Nanobody design against a YbgC/FadM family acyl-CoA thioesterase

The target is a YbgC/FadM family acyl-CoA thioesterase from Eubacteriales, possibly a single domain of the full protein. The binder is a 124-residue nanobody.

Target sequence: MSNELSEKDFKEAISHNILTGESIKPYIRQAMYYETDQMAIIHHSNYIRWFEESRIDFLEQIGLGYDTLEAKGILIPVLGVTCEYKSSVKFNEKVLILPKIIIFNGIKLTIQYKVLDADSLSLKASGESGHCFVNKDFKPINMKKNYREVYDTLYSWVN

Starting nanobody sequence: EVQLVESGGGLVQPGGSLRLSCAASGRTYDVSVQGWYRQAPGKGRELVAGIRGAGGRTGYADSVKGRFTISRDNAKNTLYLQMNSLRPEDTAVYYCAFAEYYIDFSDERLYDYWGQGTLVTVSS

Modelled complex:
């Protein structure tokens, strides 16, 4: 507990050297009892759900939350997900989930993820998810032509 | 793997200017966030400036805003800090730091790579 950052301490550390710019707060969550398997560790499938939570949180922070996108008629189905497991996470442990966009071209979106222990910052898992953009009829969207503001925002985050 | 080496530090008079460089080797195109930190004698390390993404969006500590400019040259794998209107309180060892994933510029613990530092002394 004495070395663990609380939510308050984490926010204070960030604000101590105030930045006036683009800031992304890593997604933090606690591993839940119902997420464990028979070995008393987090079942591997839940990391994919954690990737989704991180993706939604990141998009919300940049003004492109799923509810906003869906109100505009934009759906983002998952095309595939990979996950590599480095060490186990147990009930009540806290994790930080860090995203980055590695591909966005208006047709495809690929996001990579790193799952860290929130206290030690050791790597627990890594992975990526692939996505496309479709309308409510599940037909491809021309993001650059028809959703230029969304396109420009996502493109500005590409490495 | 990324290795960082700072240069450009030295002695300068108050009101003067310096440009720090951070030479990076390795795969810097995998890096999402780059920052400059400084540590004055007997003090903790503090964020000075950060830059992220292909668009080069930036952020600055209030103490340096309007005086310092962070920039980068991806072709040379080099991060810069232009320091103008220097004051004695800017005296510190300056470090560059890189992170592979999106983080807040001020999340010191989440940077993956650090340089060894370059000393800046502002005095007459």
């Amino acid at each position: 507990m004495s070395n663990e950052l609380s939510e308050k301490d984490f926010k204070e550390a960030i604000s101590h050297n105030i930045l006036t710019g683009e800031s992304i707060k890593p997604y933090i969550r606690q591993a839940m009892y119902y997420e464990t398997d028979q070995m008393a560790i987090i079942h591997h499938s839940n990391y994919i759900r954690w990737f989704e939570e991180s993706r939604i949180d990141f998009l919300e922070q940049i003004g492109l939350g799923y509810d906003t996108l869906e109100a505009k008629g934009i759906l983002i189905p998952v095309l595939g997900v990979t996950c590599e497991y480095k060490s186990s996470v147990k009930f009540n442990e806290k994790v930080l989930i860090l995203p980055k966009i590695i591909i966005f071209n208006g047709i495809k979106l690929t996001i990579q993820y790193k799952v860290l222990d929130a206290d030690s910052l050791s790597l627990k898992a890594s992975g990526e998810s692939g996505h496309c953009f479709v309308n409510k009829d599940f037909k491809p969207i021309n993001m650059k032509k028809n959703y230029r503001e969304v396109y420009d925002t996502l493109y500005s985050w590409v490495n | 793997e990324v290795q960082l080496v700072e240069s450009g530090g030295g002695l300068v008079q108050p009101g003067g200017s310096l440009r720090l460089s951070c030479a990076a080797s390795g795969r810097t195109y995998d890096v999402s966030v780059q920052g400059w930190y400084r540590q004055a004698p007997g003090k903790g390390r503090e964020l000075v400036a950060g830059i992220r993404g292909a668009g080069g969006r930036t952020g600055y500590a209030d103490s340096v805003k309007g005086r310092f400019t962070i920039s980068r040259d991806n072709a040379k794998n080099t991060l810069y800090l232009q320091m103008n209107s220097l004051r004695p309180e800017d005296t510190a060892v300056y470090y560059c730091a890189f992170a592979e994933y999106y983080i807040d510029f001020s999340d010191e613990r989440l940077y993956d790579y650090w340089g060894q530092g370059t000393l800046v002394t502002v005095s007459s």

The site centers on target strand residues L96, L98 to I101, Q112 to K114 and L116. Around them lie F58, the stretch from E22 to P26, loop residues A118 and L121, and the C-terminal S156 to N159. The starting nanobody meets the strands with CDR3, while CDR1 and CDR2 reach the C-terminal end. Numbering is sequential along each chain and follows no antibody scheme.

All structures here are predictions, and each binding outcome comes from scoring a predicted interface, not from measurement. Every round is compared with the parent, the best design up to that point.

Round 1. V31P in CDR1 and I103L in CDR3 together give a much poorer predicted binder, and neither is kept. In the parent, V31 grazes target N159 and I103 rests against target L98. The variant has no reliable docking position. Proline restricts the backbone and leucine moves a side-chain branch, so either could disturb its loop, but their effects cannot be separated.

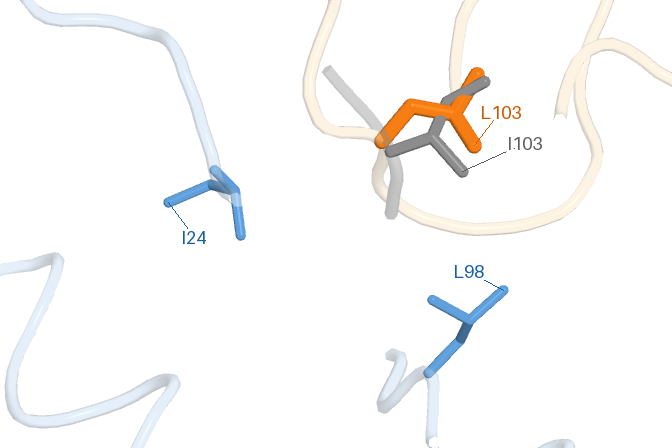
I103L beside target I24 and L98, with the old side chain in gray, the new one in orange and target residues in blue. Each close-up shows one of several predicted models, with close polar atoms joined by dashes; the discussion ignores those that don't recur across predictions.

Round 2. Y29S in CDR1 and A54R in CDR2 come out ahead in the prediction, and both enter the parent. S29 gives up the tyrosine's slight contact with target N159. Where A54 made a backbone hydrogen bond with target V158, R54 makes one with S156 and lies against Y155 and S156. The binder's V31 backbone also gains a bond to target N159. Arginine's long chain plausibly covers more of the C-terminal helix, though neither substitution is tested alone.

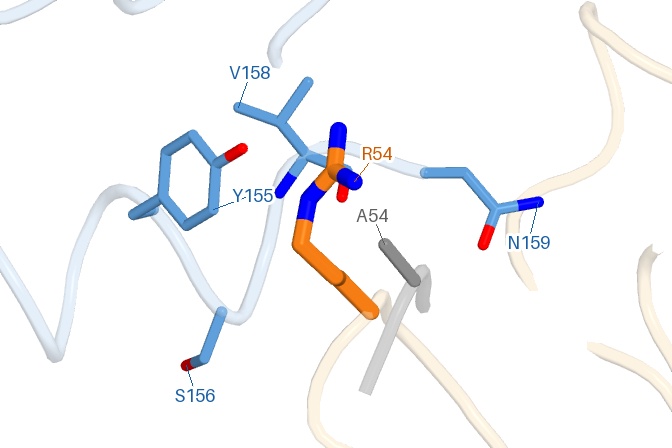
A54R with target Y155, S156, V158 and N159.

Round 3. Y102D in CDR3 is computed to be strongly unfavorable and is dropped. The parent's Y102 fits among target F58, P99, K100, I101 and W157, pairs its backbone with P99, and hydrogen bonds to the backbones of I101 and W157. With aspartate, the model cannot place the nanobody confidently. A short, charged side chain probably leaves this largely nonpolar pocket underfilled and is costly to bury.

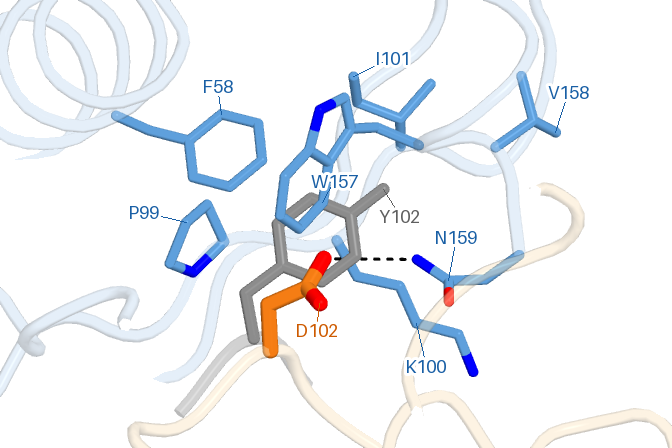
Y102D with target F58, P99, K100, I101 and W157.

Round 4. Y101F in CDR3 is superior by the score and is carried forward. Both rings lie against target L98, P99, K100, Q112, Y113 and K114. The tyrosine hydroxyl has no evident hydrogen-bond partner on the target, which suggests that the ring does the work. The unchanged contacts do not explain the gain itself.

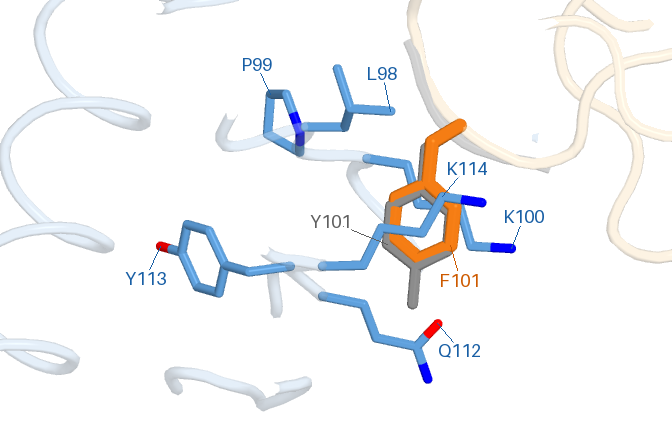
Y101F with target L98, P99, K100 and Q112 to K114.

Round 5. R52G in CDR2 leaves the prediction about level, so the parent stands. R52 hydrogen bonds to the backbones of target G21 and E22 and leans on I24 and W157, whereas glycine makes no lasting contact. Nearby, the binder's R54 and G55 gain backbone bonds with target S156, and R54 packs against it. These gains may offset the loss.

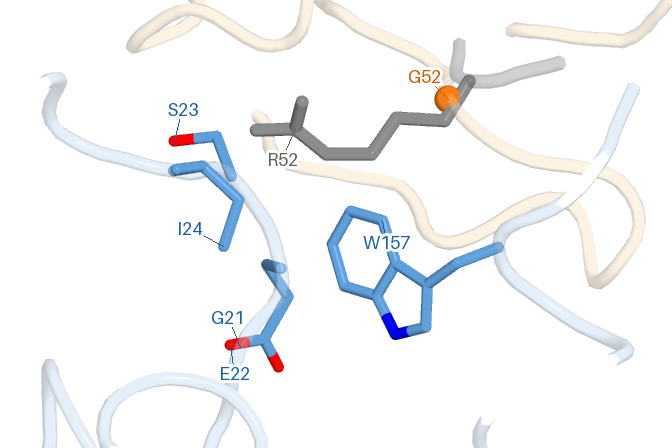
R52G with target G21 to I24 and W157.

Round 6. With F101Y and R109H, both in CDR3, the predicted effect is strongly negative, and the pair is discarded. The parent's F101 covers the target strands, while R109 bonds to the backbone of target D119 and rests on L121. No dependable complex is predicted for the variant. Earlier designs dock with Y101, so suspicion falls on the shorter histidine or on the combination.

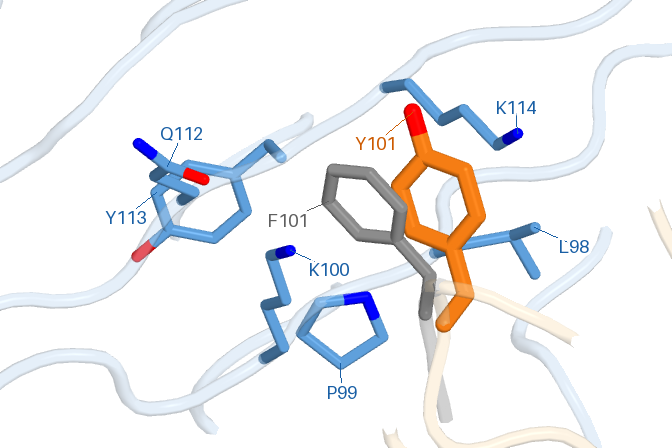
F101Y, overlaid on the parent's pose, with target L98 to K100 and Q112 to K114.

Round 7. G59H in CDR2 is neutral by the score and is not adopted. Neither residue holds a steady contact with the target, so the added ring seems to have room but no partner. Elsewhere, the binder's R54 gains a backbone bond with target S156 and its D104 forms a salt bridge with target K25, without a net predicted benefit.

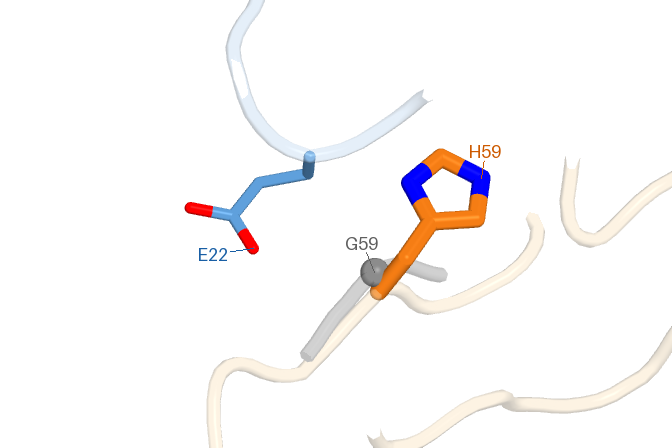
G59H with target E22.

Round 8. D30S in CDR1 makes little difference to the prediction, and the parent keeps D30. Both residues hydrogen bond to target K100 through their own backbone, which suggests that the negative charge is dispensable. The binder's R54 gains bonds to the backbones of target V158 and N159, and its E100 backbone gains one to target K100. Binder L110, however, loses contact with target L96.

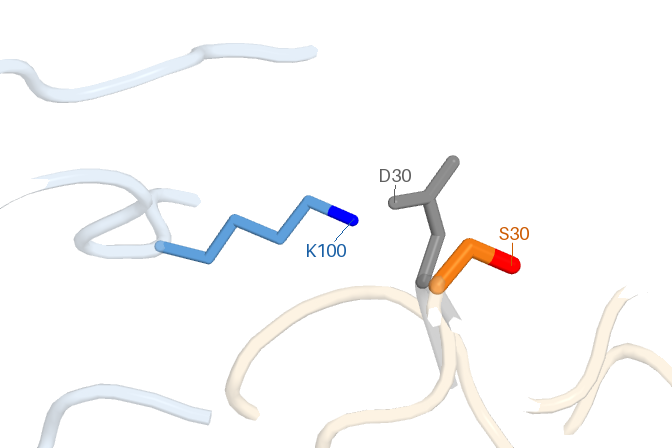
D30S with target K100.

Round 9. L110Y in CDR3 falls far behind in the prediction and is set aside. Leucine sits against target L96 and L121. Tyrosine keeps both and also reaches target P26, but the nanobody shifts. The binder's Y102 loses its packing and backbone pairing with target P99, along with its bond to the I101 backbone. The larger ring appears to buy contact at the edge by displacing the center.

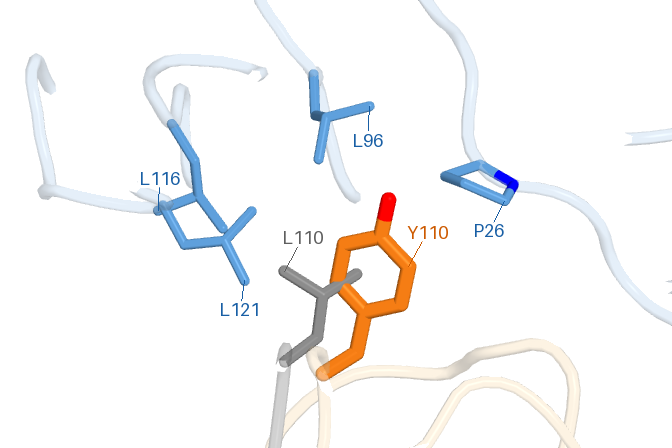
L110Y with target P26, L96, L116 and L121.

Round 10. R52V in CDR2 yields a better predicted binder, which becomes the parent. Valine gives up arginine's bonds to the target G21 and E22 backbones and its contact with I24, but stays against W157. The binder's R54 gains bonds to the backbones of target V158 and N159, and its E100 backbone bonds to target K100. The salt bridge from binder D112 to target K114 is lost. The same new bonds appear in round 8 without benefit, so the likelier advantage is a compact nonpolar group on the tryptophan, which glycine could not supply.

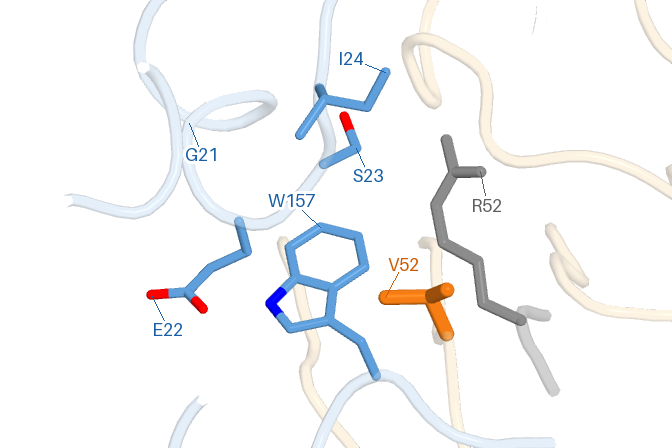
R52V with target G21 to I24 and W157.

Round 11. T58Y in CDR2 is markedly inferior by the score and goes no further. Threonine only brushes target E22, and tyrosine finds no steady partner. The nanobody moves, losing the packing of its R54 on target N159, its Y102 on target I101 and its L110 on target L96. Added bulk may be responsible, although the local contacts do not show how.

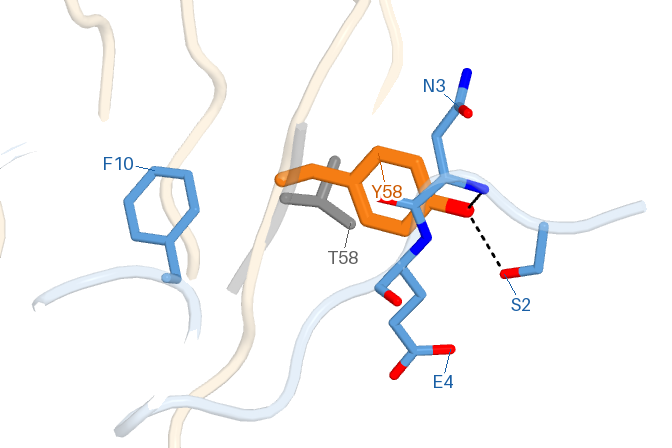
T58Y, with the parent overlaid on the variant's pose, and target S2, N3, E4 and F10.

Round 12. I103Q and F105V in CDR3 are computed to be very unfavorable, and both are left out. In the parent, I103 lightly touches target S23, I24, P26 and L98. F105 lies over target E22 and S23 and bonds to S23 through its own backbone. The variant has no trustworthy pose. Making one side chain polar and shrinking the other may undermine the loop, but neither can be blamed individually.

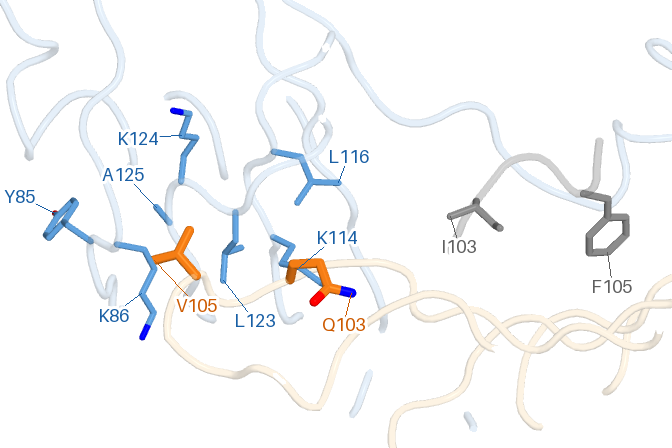
I103Q and F105V, overlaid on the parent's pose, with target Y85, K86, K114, L116 and L123 to A125.

Round 13. Y102H in CDR3 ends roughly even in the prediction, and tyrosine stays. Histidine retains packing on target I24, F58, P99 and W157, the backbone pairing with P99 and the bond to the W157 backbone. It loses contact with target K100 and I101. Elsewhere, binder V52, R54 and I103 gain packing on target S23, V158 and L98, respectively. R54 stops packing on target N159, and binder D30 and E100 lose their bonds to target K100. A smaller aromatic ring that can donate a hydrogen bond seems sufficient for this pocket.

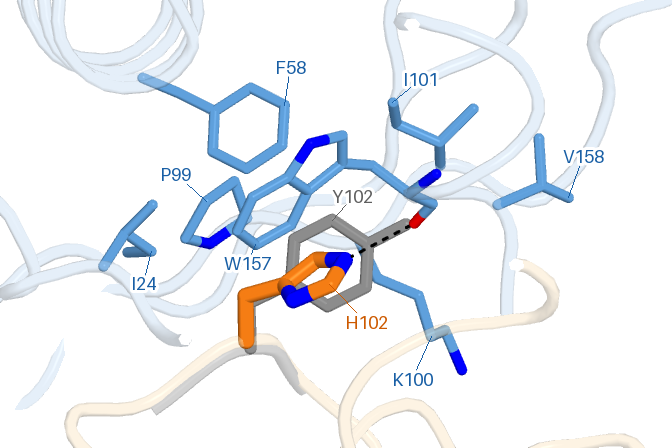
Y102H with target I24, F58, P99 to I101 and W157.

Round 14. F101S in CDR3 has a large negative predicted effect and is not retained. Phenylalanine spans target L98 to K100 and Q112 to K114, while the serine variant cannot be docked with confidence. A small polar group probably leaves bare the leucine, proline and lysine carbon chains that the ring covered.

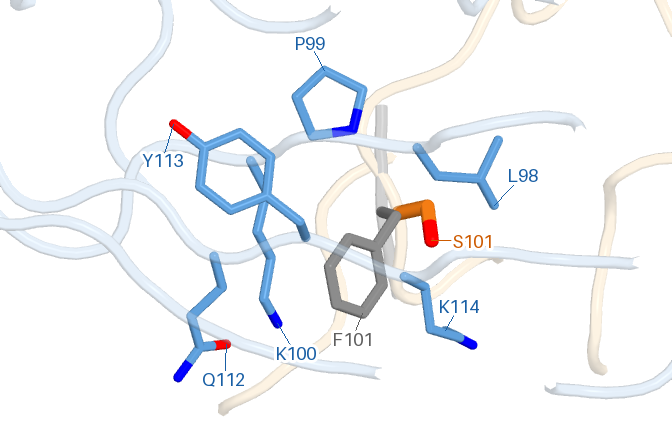
F101S, overlaid on the parent's pose, with target L98 to K100 and Q112 to K114.

Round 15. G53Q in CDR2 and F101G in CDR3 make a far poorer predicted binder, so the parent is unchanged. G53 skims target S156, W157 and V158, and F101 covers the strands. The model finds no convincing placement for the variant. Given round 14, losing the ring could account for this, which leaves the effect of glutamine unknown.

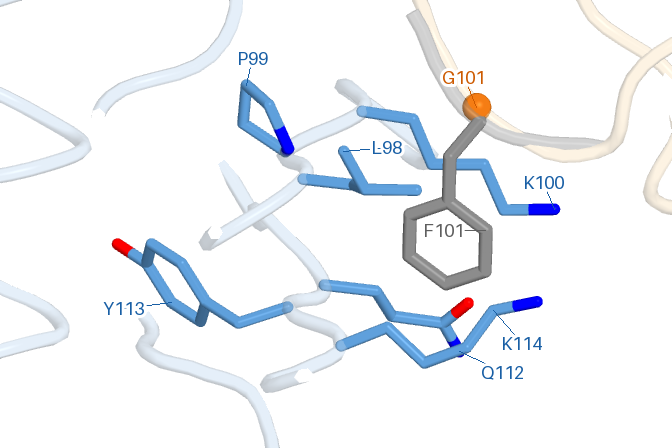
F101G, overlaid on the parent's pose, with target L98 to K100 and Q112 to K114.

Round 16. Y102I in CDR3 is far inferior by the score and is passed over. Tyrosine fills the pocket between target I24, F58, P99 and W157, whereas isoleucine yields no reliable pose. Nonpolar character alone is evidently not enough. Unlike tyrosine and histidine, isoleucine has neither a flat ring nor a side-chain donor for the target's backbone, and either lack could matter.

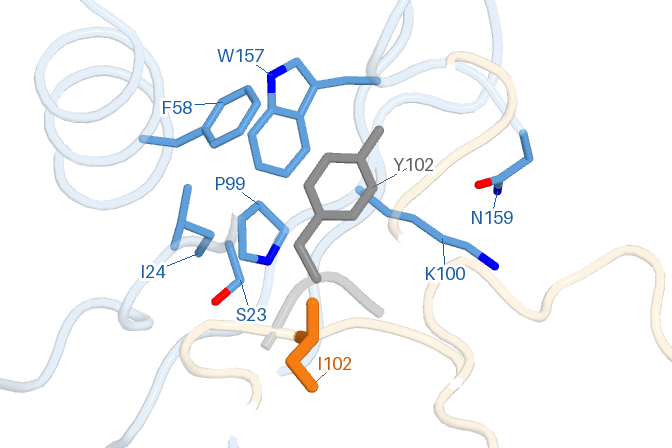
Y102I, overlaid on the parent's pose, with target I24, F58, P99, K100 and W157.

Round 17. F101Y in CDR3 is computed to be essentially neutral, and phenylalanine remains. Both rings contact target L98 to K100 and Q112 to K114. The advantage seen in round 4 therefore does not hold in every parent. The result also points toward R109H as the trouble in round 6, though position 52 has changed since then.

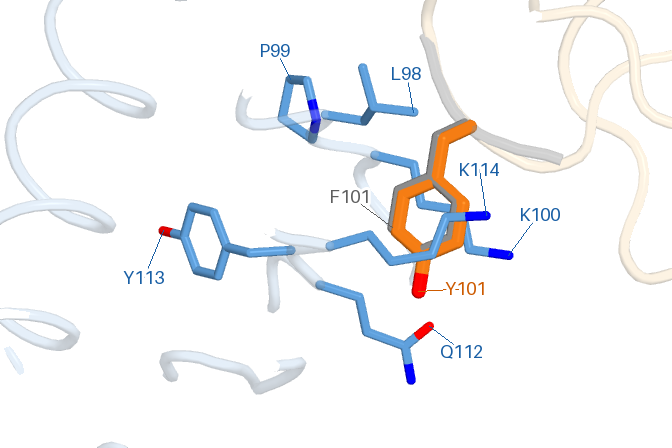
F101Y with target L98 to K100 and Q112 to K114.

Round 18. R57S in CDR2 comes out well behind in the prediction and is not kept. Arginine forms a salt bridge with target E22, hydrogen bonds to S156 and lies along S156 and W157. Serine makes no lasting contact, the pose changes, and the binder's R54 loses its backbone bond with target V158. Arginine's length and charge seem to let it span two parts of the site and hold CDR2 in place.

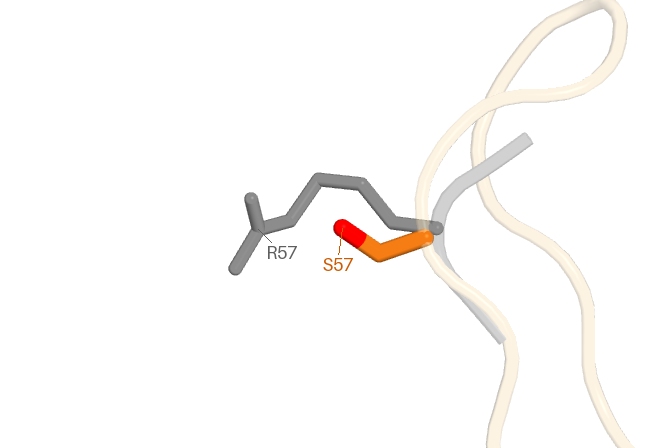
R57S, with the parent overlaid on the variant's pose and no target residue near enough to draw.

The best design is the one from round 10, carrying Y29S, R52V, A54R and Y101F. It is a far better predicted binder than the starting nanobody, and its interface is modelled with confidence.

Final nanobody sequence: EVQLVESGGGLVQPGGSLRLSCAASGRTSDVSVQGWYRQAPGKGRELVAGIVGRGGRTGYADSVKGRFTISRDNAKNTLYLQMNSLRPEDTAVYYCAFAEFYIDFSDERLYDYWGQGTLVTVSS

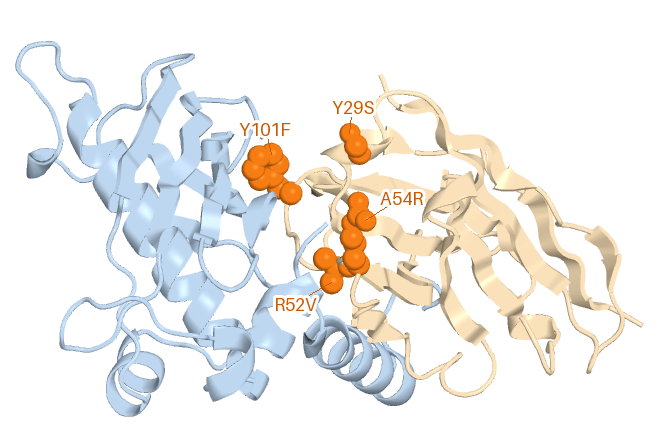
The final complex, with the target in pale blue, the binder in pale orange and the side chains that differ from the start as orange spheres.

The predictions favor two adjacent aromatic residues at the center of CDR3. Binder position 101 needs a ring across the target strands, with phenylalanine matching or exceeding tyrosine. Position 102 suits a ring that can hydrogen bond, tyrosine or histidine, in the pocket formed by target I24, F58, P99 and W157.

In CDR2, they favor R57 bridging target E22 and S156, and a compact valine at 52 against target W157. R54 lies along the target's C-terminal end, although its benefit is seen only together with Y29S. At the edge of the site, leucine at 110 suits target L96 and L121. Binder I103, F105 and R109 are best retained, with the caution that they are changed only in pairs of substitutions. Positions 30 and 59 accept serine and histidine, respectively, without predicted gain.

The predictions argue against small residues at binder 101, aspartate or isoleucine at 102, serine at 57, and tyrosine at 58 or 110. An added contact at the rim appears to be a poor trade if it pulls Y102 away from the target's strand backbone.